The target was a hydrogenase maturation protease from a Bacteroidota bacterium.

Target sequence: MSDGKRYTSPGDSERILFAGIGNLLRSDDGVGVALCRKLMPSEHRQILLAEMSIENYIGKINRMAPEKLILVDCVDFGRRPGYWRFLPVEELKETTFHTHHISLKTVSELFDMPVWVLGIQPRRLEFGESLSPDVQATTDHLAEMINASGGTACFNELSAAICLENQ

Starting nanobody, numbered sequentially along the chain: EVQLVESGGGLVQTGGSLRLSCTASGSISIFDVMGWYRQVPGTQYELVAGITSGGKIAYEDSVKGRFTISRDNAKNTLYLQMNSLKPEDTGMYYCAGVHPIYGSSSWGQGTQVTVSS

Co-folded model of the target and the binder:
Amino acid sequence: MSDGKRYTSPGDSERILFAGIGNLLRSDDGVGVALCRKLMPSEHRQILLAEMSIENYIGKINRMAPEKLILVDCVDFGRRPGYWRFLPVEELKETTFHTHHISLKTVSELFDMPVWVLGIQPRRLEFGESLSPDVQATTDHLAEMINASGGTACFNELSAAICLENQ
Amino acid sequence: EVQLVESGGGLVQTGGSLRLSCTASGSISIFDVMGWYRQVPGTQYELVAGITSGGKIAYEDSVKGRFTISRDNAKNTLYLQMNSLKPEDTGMYYCAGVHPIYGSSSWGQGTQVTVSS
């Protein structure tokens, strides 16, 4: 560090809420919940296991008032299992699939803060309590990356990792 | 526990209008979020329109510009005005409210909307 005159601005330590979405009994459809169970809460990171009922948590999430909300779910990007993307919810395409009861895009209009999606490509969606190896590897990698960072740094790290993997 | 009862469904021709009402047995102001859901037999439930206690409103893309959600706290009633109805809007319509303490939904028993060609 070159000097002790660097100042932390109020916006450097954003509180981010990760909401895990999915069905743990449907193999890789449980990935959002599985990833979020691996995340460690901190002053910059809040965790909510919404499972199959994200719509029931809209009011609670708005009262928690995180600066940003990250929805973690399996998403069909048409790519290899374990592929992942981090993007604003408004950029989701119609080809995303949900095993849940409602559209994440429609529900997201009811949240009071910016909403992003951390989507992970599944291999299997039939009955099963385990993630496929490819999806498990991505889950472990992302959890480690997220746990190592805070607030705004976490957000930047996810965005940077996507750029590297797309090269 | 607050009970929700839907009414106003029925048979209507394409292009017609219906107004659904959802009357609560208590104050609807206790709900963080209220919404209208629909289900066509053999399909999943779909959120048609939602409204938060703070006044944010969302619509499913297929109904934007045709449906309007509103509420009257004094009458403990949630409304869905459905205009320019299409056969694709046919389904059972449910009112639901999310309680802030329990985080669970209260659901009505539904009202049938059938749009004929």

All structures and changes in binding described here were computed predictions, and none was checked by experiment.

## Step 1: I57T

The binder's I57, in CDR2, only grazed the target's L110. The predicted verdict on I57T was a neutral change, so the starting design remained the current lead.

Threonine brushed the target's E109 and L110, and the binder's neighbouring K56 gained a salt bridge to target D112. With so little direct contact, position 57 probably had little to gain or lose from this exchange.

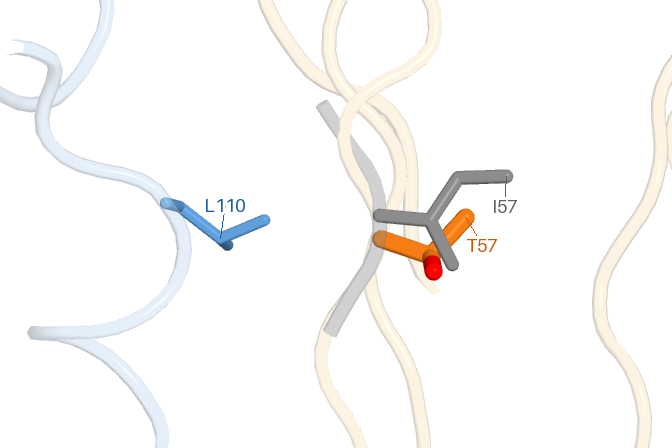
I57T beside the target's L110, with the old side chain in gray, the new one in orange and the target in blue. Each close-up shows one of several predicted models, with close polar atoms joined by dashes; the text counts only contacts that most of the models share.

## Step 2: A58F

A58, also in CDR2, nestled against the target's helical residues T106, E109 and L110. When A58F was applied, predicted binding dropped sharply.

The variant could not be placed reliably on the target. Alanine's side chain is just a methyl group, and a spot that close to the helix probably had no room for an aromatic ring.

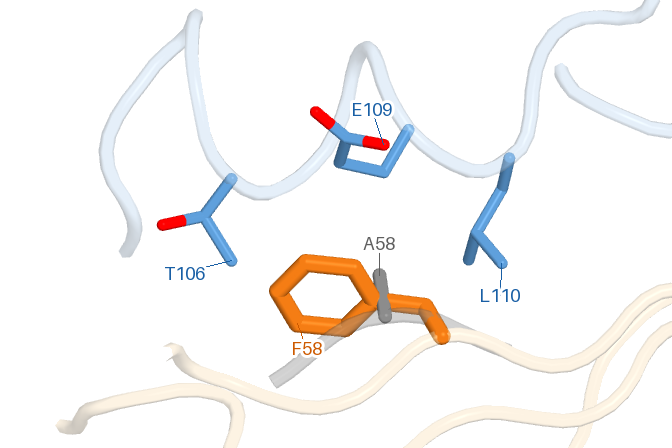
A58F with the target's T106, E109 and L110.

## Step 3: D32L

In CDR1, D32 rested against the target's G59 and formed a salt bridge with its R63. Consider D32L, which was predicted to make binding much worse.

No dependable binding pose emerged. Leucine is branched like aspartate but has no charge, so the likely cost was leaving the target's arginine without its partner.

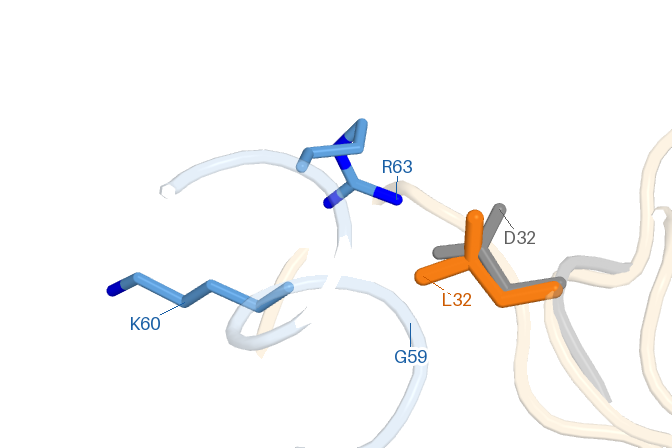
D32L overlaid on the earlier design's pose, near the target's G59, K60 and R63.

## Step 4: G103P

G103, in CDR3, made a backbone hydrogen bond to the target's N56. In the predictions, G103P amounted to an improvement, and the variant became the current lead.

Proline traded that hydrogen bond for packing against the target's N56 and Y57. Its ring offers a nonpolar surface and restricts a backbone that glycine leaves flexible, and either effect may have helped the loop settle.

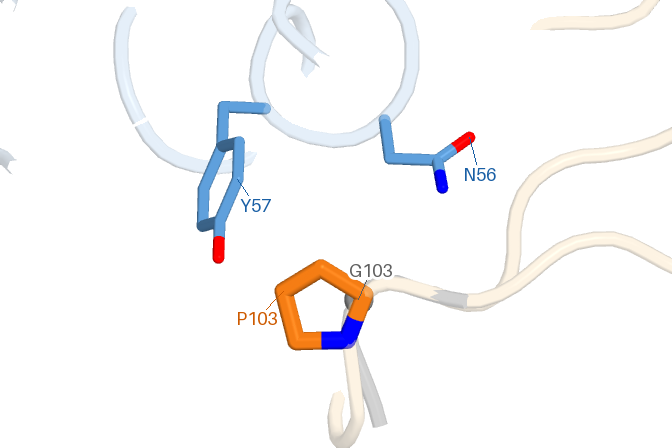
G103P with the target's N56 and Y57.

## Step 5: D32K

This substitution reversed the charge of the binder's D32, which lay against target G59 and paired with R63. With D32K in place, modelled binding fell steeply.

The complex had no convincing arrangement. Lysine would both remove the salt bridge and bring a positive charge toward the arginine, which probably repelled it.

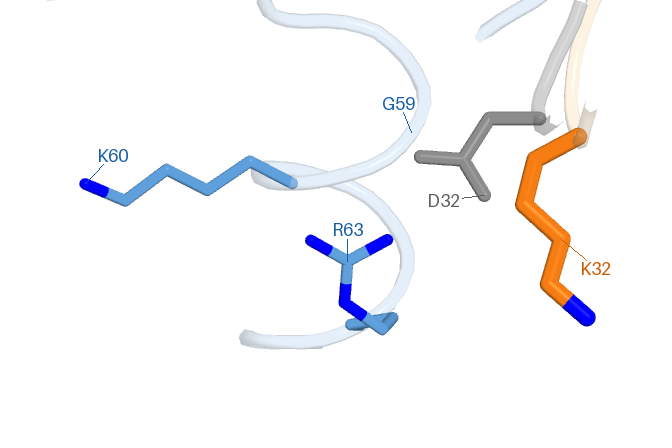
D32K with the target's G59, K60 and R63.

## Step 6: V98K

V98, in CDR3, leaned on the target's N56. Take V98K, which improved predicted binding and joined G103P in the current lead.

Lysine kept the contact with N56, while the binder's P100 lost its backbone hydrogen bond to target R63. These contacts did not explain the gain. Attraction to the target's nearby E55 was a possibility, although no salt bridge to it appeared in this model.

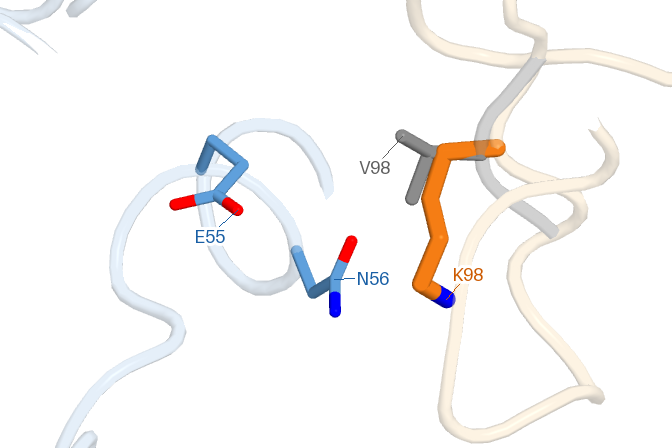
V98K with the target's E55 and N56.

## Step 7: G54R

G54, in CDR2, had no consistent contact with the target. The computed result for G54R was a large setback, and it was dropped.

Arginine did form a salt bridge with target D112. The binder's Q44 also gained a hydrogen bond to target H101, and its K56 settled against target F111. The added contacts could not account for the loss, but the loop may have needed glycine's backbone freedom.

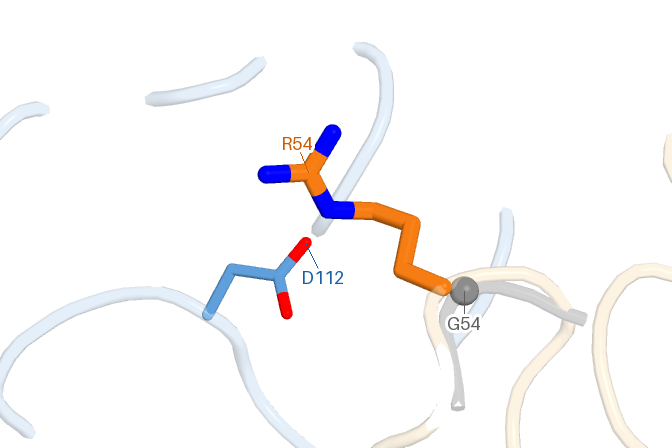
G54R with the target's D112.

## Step 8: I57Y

In the current lead, I57 lightly touched the target's E109 and L110. When I57Y was introduced, predicted binding stayed about level, and isoleucine was retained.

Tyrosine made the same glancing contacts. This position seemed to lie at the rim of the interface, where a large ring could fit without adding anything useful.

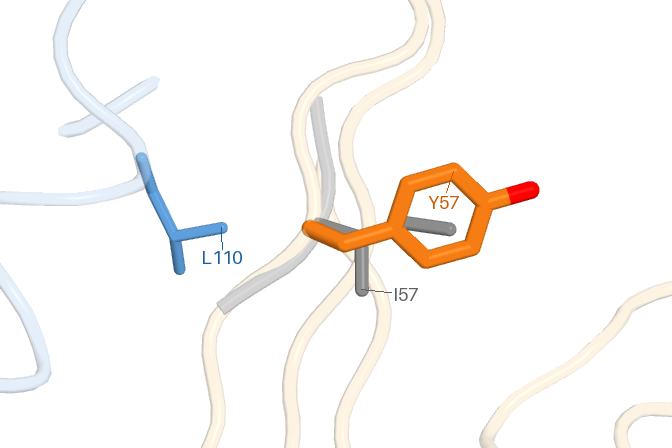
I57Y with the target's L110.

## Step 9: D32N

Here an amide replaced the acid of the binder's D32, the partner of target G59 and R63. That substitution, D32N, was expected to weaken binding greatly.

The variant found no well-defined position on the target. Asparagine keeps nearly the size and shape of aspartate and can still form hydrogen bonds. Together with the leucine and lysine results, this pointed to the negative charge as the feature that mattered.

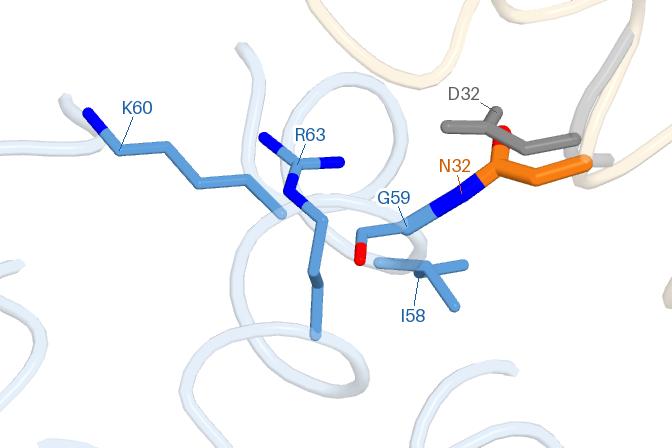
D32N with the target's I58, G59, K60 and R63.

## Step 10: K98R

The binder's K98, introduced in step 6, lay against the target's N56. The prediction for K98R came to a major setback, so lysine stayed.

No trustworthy pose was found. Both residues are positive, so charge alone was evidently not enough. Arginine's broad, flat tip may have been too bulky for a space that accepted valine and lysine.

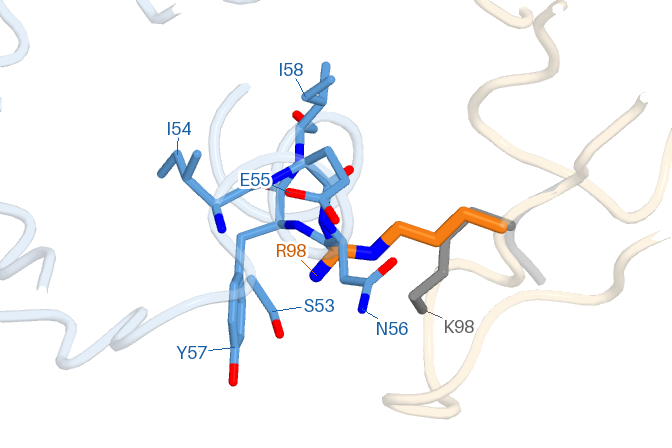
K98R overlaid on the earlier design's pose, beside target residues S53 through I58.

## Step 11: A58R

The binder's A58 still sat snugly against target T106, E109 and L110. Once A58R was applied, computed binding went far down.

The binding geometry became uncertain. Arginine could in principle have paired with E109, but it fared like phenylalanine. Similar losses from such different chemistries suggested that size was the shared problem.

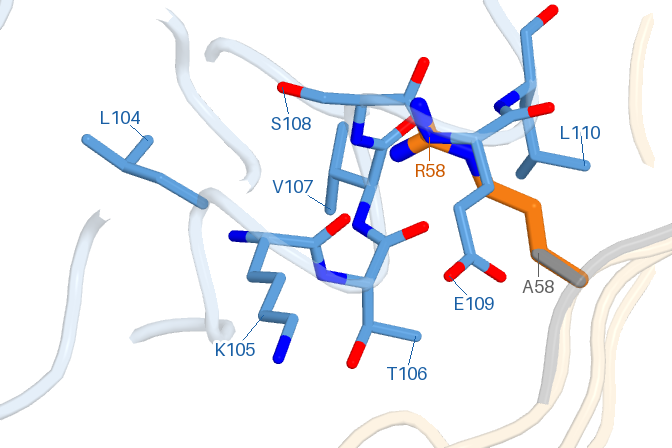
A58R overlaid on the earlier design's pose, beside target residues L104 through L110.

## Step 12: P103H

By now the binder's P103 only skimmed the target's N56. Consider P103H, which made predicted binding far worse and was set aside.

Histidine made a backbone hydrogen bond to N56 and packed against the target's Y57 and K60. The binder's Y37 gained a hydrogen bond to target E55, but its K98 lost its packing against N56. Since proline outperformed both glycine and histidine, its value may have lain more in shaping CDR3 than in touching the target.

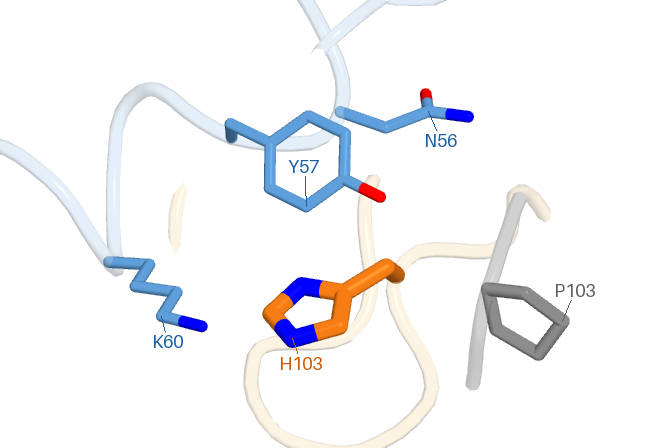
P103H with the target's N56, Y57 and K60.

## Step 13: G50M

G50, in CDR2, made only faint contact with the target's L110. The modelled verdict on G50M was a severe setback.

Methionine pressed against L110, and the binder's K98 gained a hydrogen bond to target N56. However, packing was lost between binder Y37 and target I102, binder L47 and target T106, and binder A58 and target E109. The new side chain probably acted as a wedge, improving its own contact while loosening its neighbours.

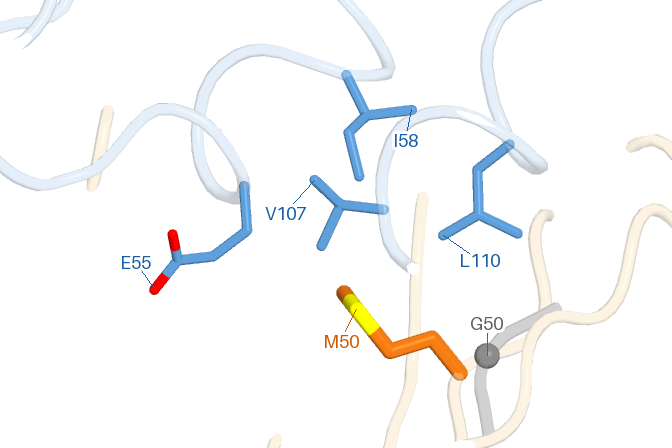
G50M with the target's E55, I58, V107 and L110.

## Step 14: I57S

The binder's I57 sat just within reach of target E109 and L110. With I57S applied, predicted binding declined heavily, and the current lead stood.

Serine grazed only L110. Elsewhere, the binder's K56 and K98 gained salt bridges to target D112 and E55, respectively, and its P100 regained the backbone hydrogen bond to R63. The contacts left the decline unexplained. Because threonine and tyrosine had been tolerated, serine was perhaps too small to support the local fold.

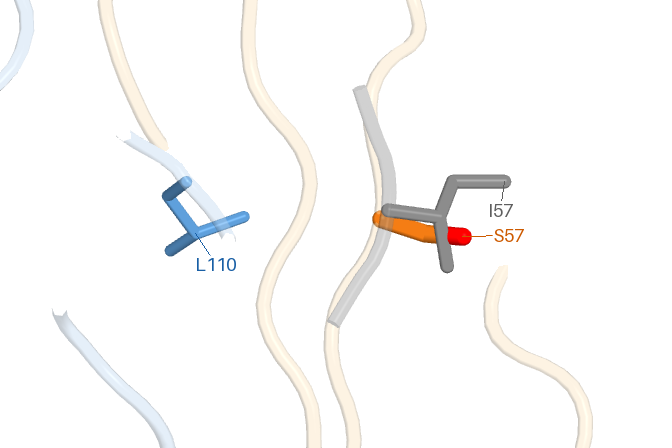
I57S with the target's L110.

## Step 15: T52F

T52, in CDR2, was tucked against the target's L110. Take T52F, which was predicted to harm binding badly.

The modelling settled on no clear complex. Phenylalanine often pairs well with leucine, but it needs much more room than threonine and probably crowded this patch. Losing the hydroxyl group may also have mattered.

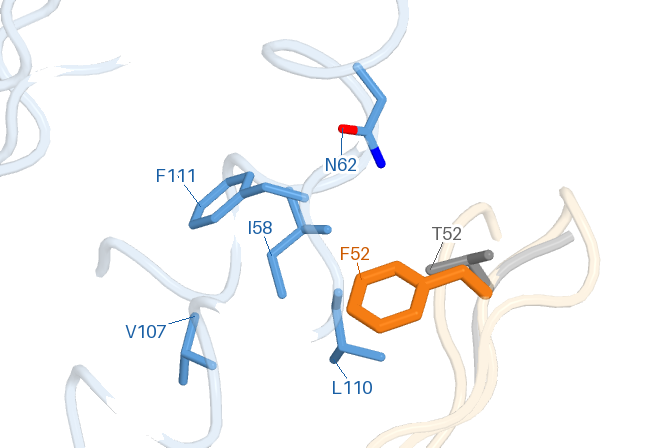
T52F overlaid on the earlier design's pose, near the target's I58, N62, V107, L110 and F111.

## Step 16: P100K

P100, in CDR3, had only marginal contact with the target's R63 in the current lead. The predicted outcome of P100K was a large setback.

There was no reliable pose to inspect. Lysine may have placed a positive charge too near R63, and removing proline may also have relaxed the loop. This substitution alone could not separate the two effects.

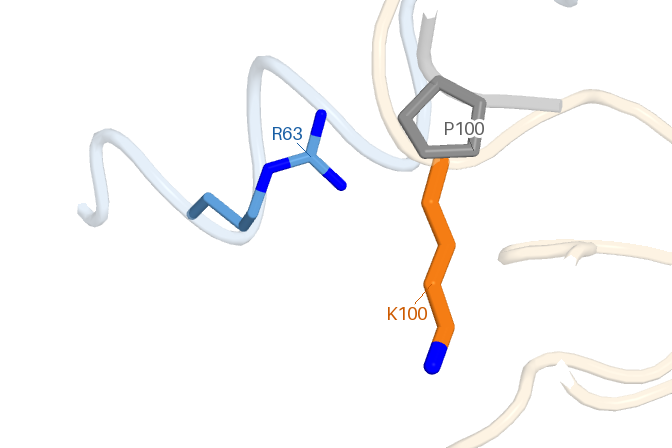
P100K with the target's R63.

## Step 17: V33T

V33, in CDR1, sat against the target's I58. When V33T was applied, predicted binding rose, and the variant became the current lead.

Threonine touched the target's I58 and G59 only lightly, while the binder's K56 gained packing against target F111. Threonine keeps valine's branched shape but swaps a methyl for a hydroxyl. That may have allowed a small, favorable shift in how the binder sat, though the contacts did not establish the cause.

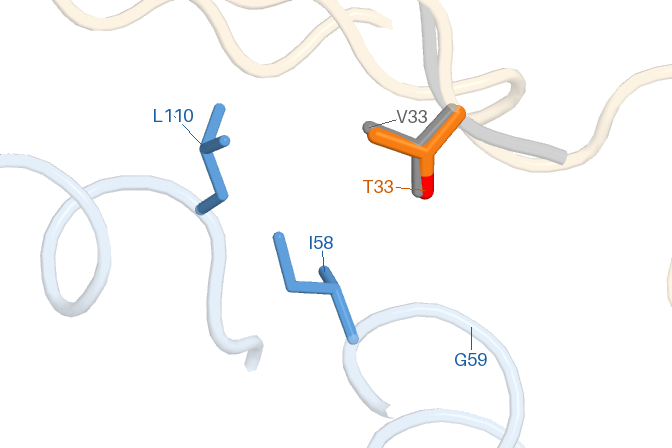
V33T with the target's I58, G59 and L110.

## The resulting design

The best design combined V33T, V98K and G103P, and its predicted binding was far better than that of the starting nanobody.

Final sequence: EVQLVESGGGLVQTGGSLRLSCTASGSISIFDTMGWYRQVPGTQYELVAGITSGGKIAYEDSVKGRFTISRDNAKNTLYLQMNSLKPEDTGMYYCAGKHPIYPSSSWGQGTQVTVSS

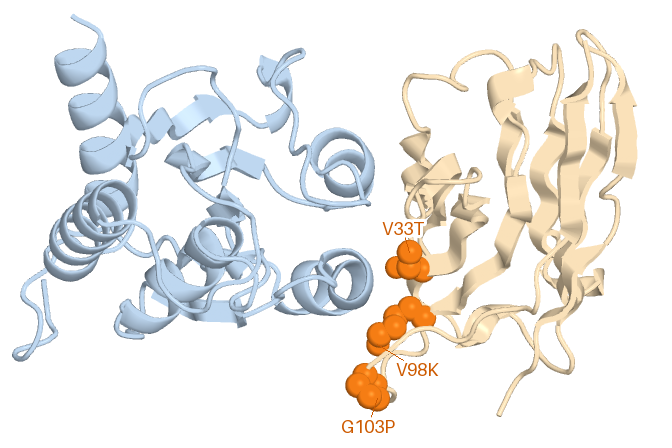
The whole final complex, with the target in pale blue, the binder in pale orange and the side chains changed by V33T, V98K and G103P as orange spheres.

## What this target wants from a binder

The final interface was modelled with confidence, and much of it came from the nanobody's framework. The binder's Y37 and L47 supplied hydrophobic surface for target I102, with L47 also meeting T106, while its Q44 rested against target H101. The binder's E60 hydrogen-bonded to target T106, and its D61 and K64 formed salt bridges with target K105 and E109, respectively. These positions were never varied, so their roles rested on the modelled structure alone.

In CDR1, the predictions favored a negative charge at position 32, opposite the target's R63, and threonine over valine at 33. In CDR2, they favored the compact G50, T52 and A58 around target L110, along with glycine at 54. The binder's K56, also untested, lay along target L110 and F111 and hydrogen-bonded to the F111 backbone. Position 57 accepted isoleucine, threonine or tyrosine, but not serine.

In CDR3, the predictions preferred lysine at 98, packed against the same target N56 that hydrogen-bonded with the binder's S105, and prolines at 100 and 103, probably for loop shape. They argued against removing the charge at 32, adding bulk at 50, 52, 54 or 58, placing arginine at 98, or trading those prolines for longer side chains. Extra contacts alone were a poor guide, since several variants gained salt bridges or hydrogen bonds and were still predicted to bind far worse.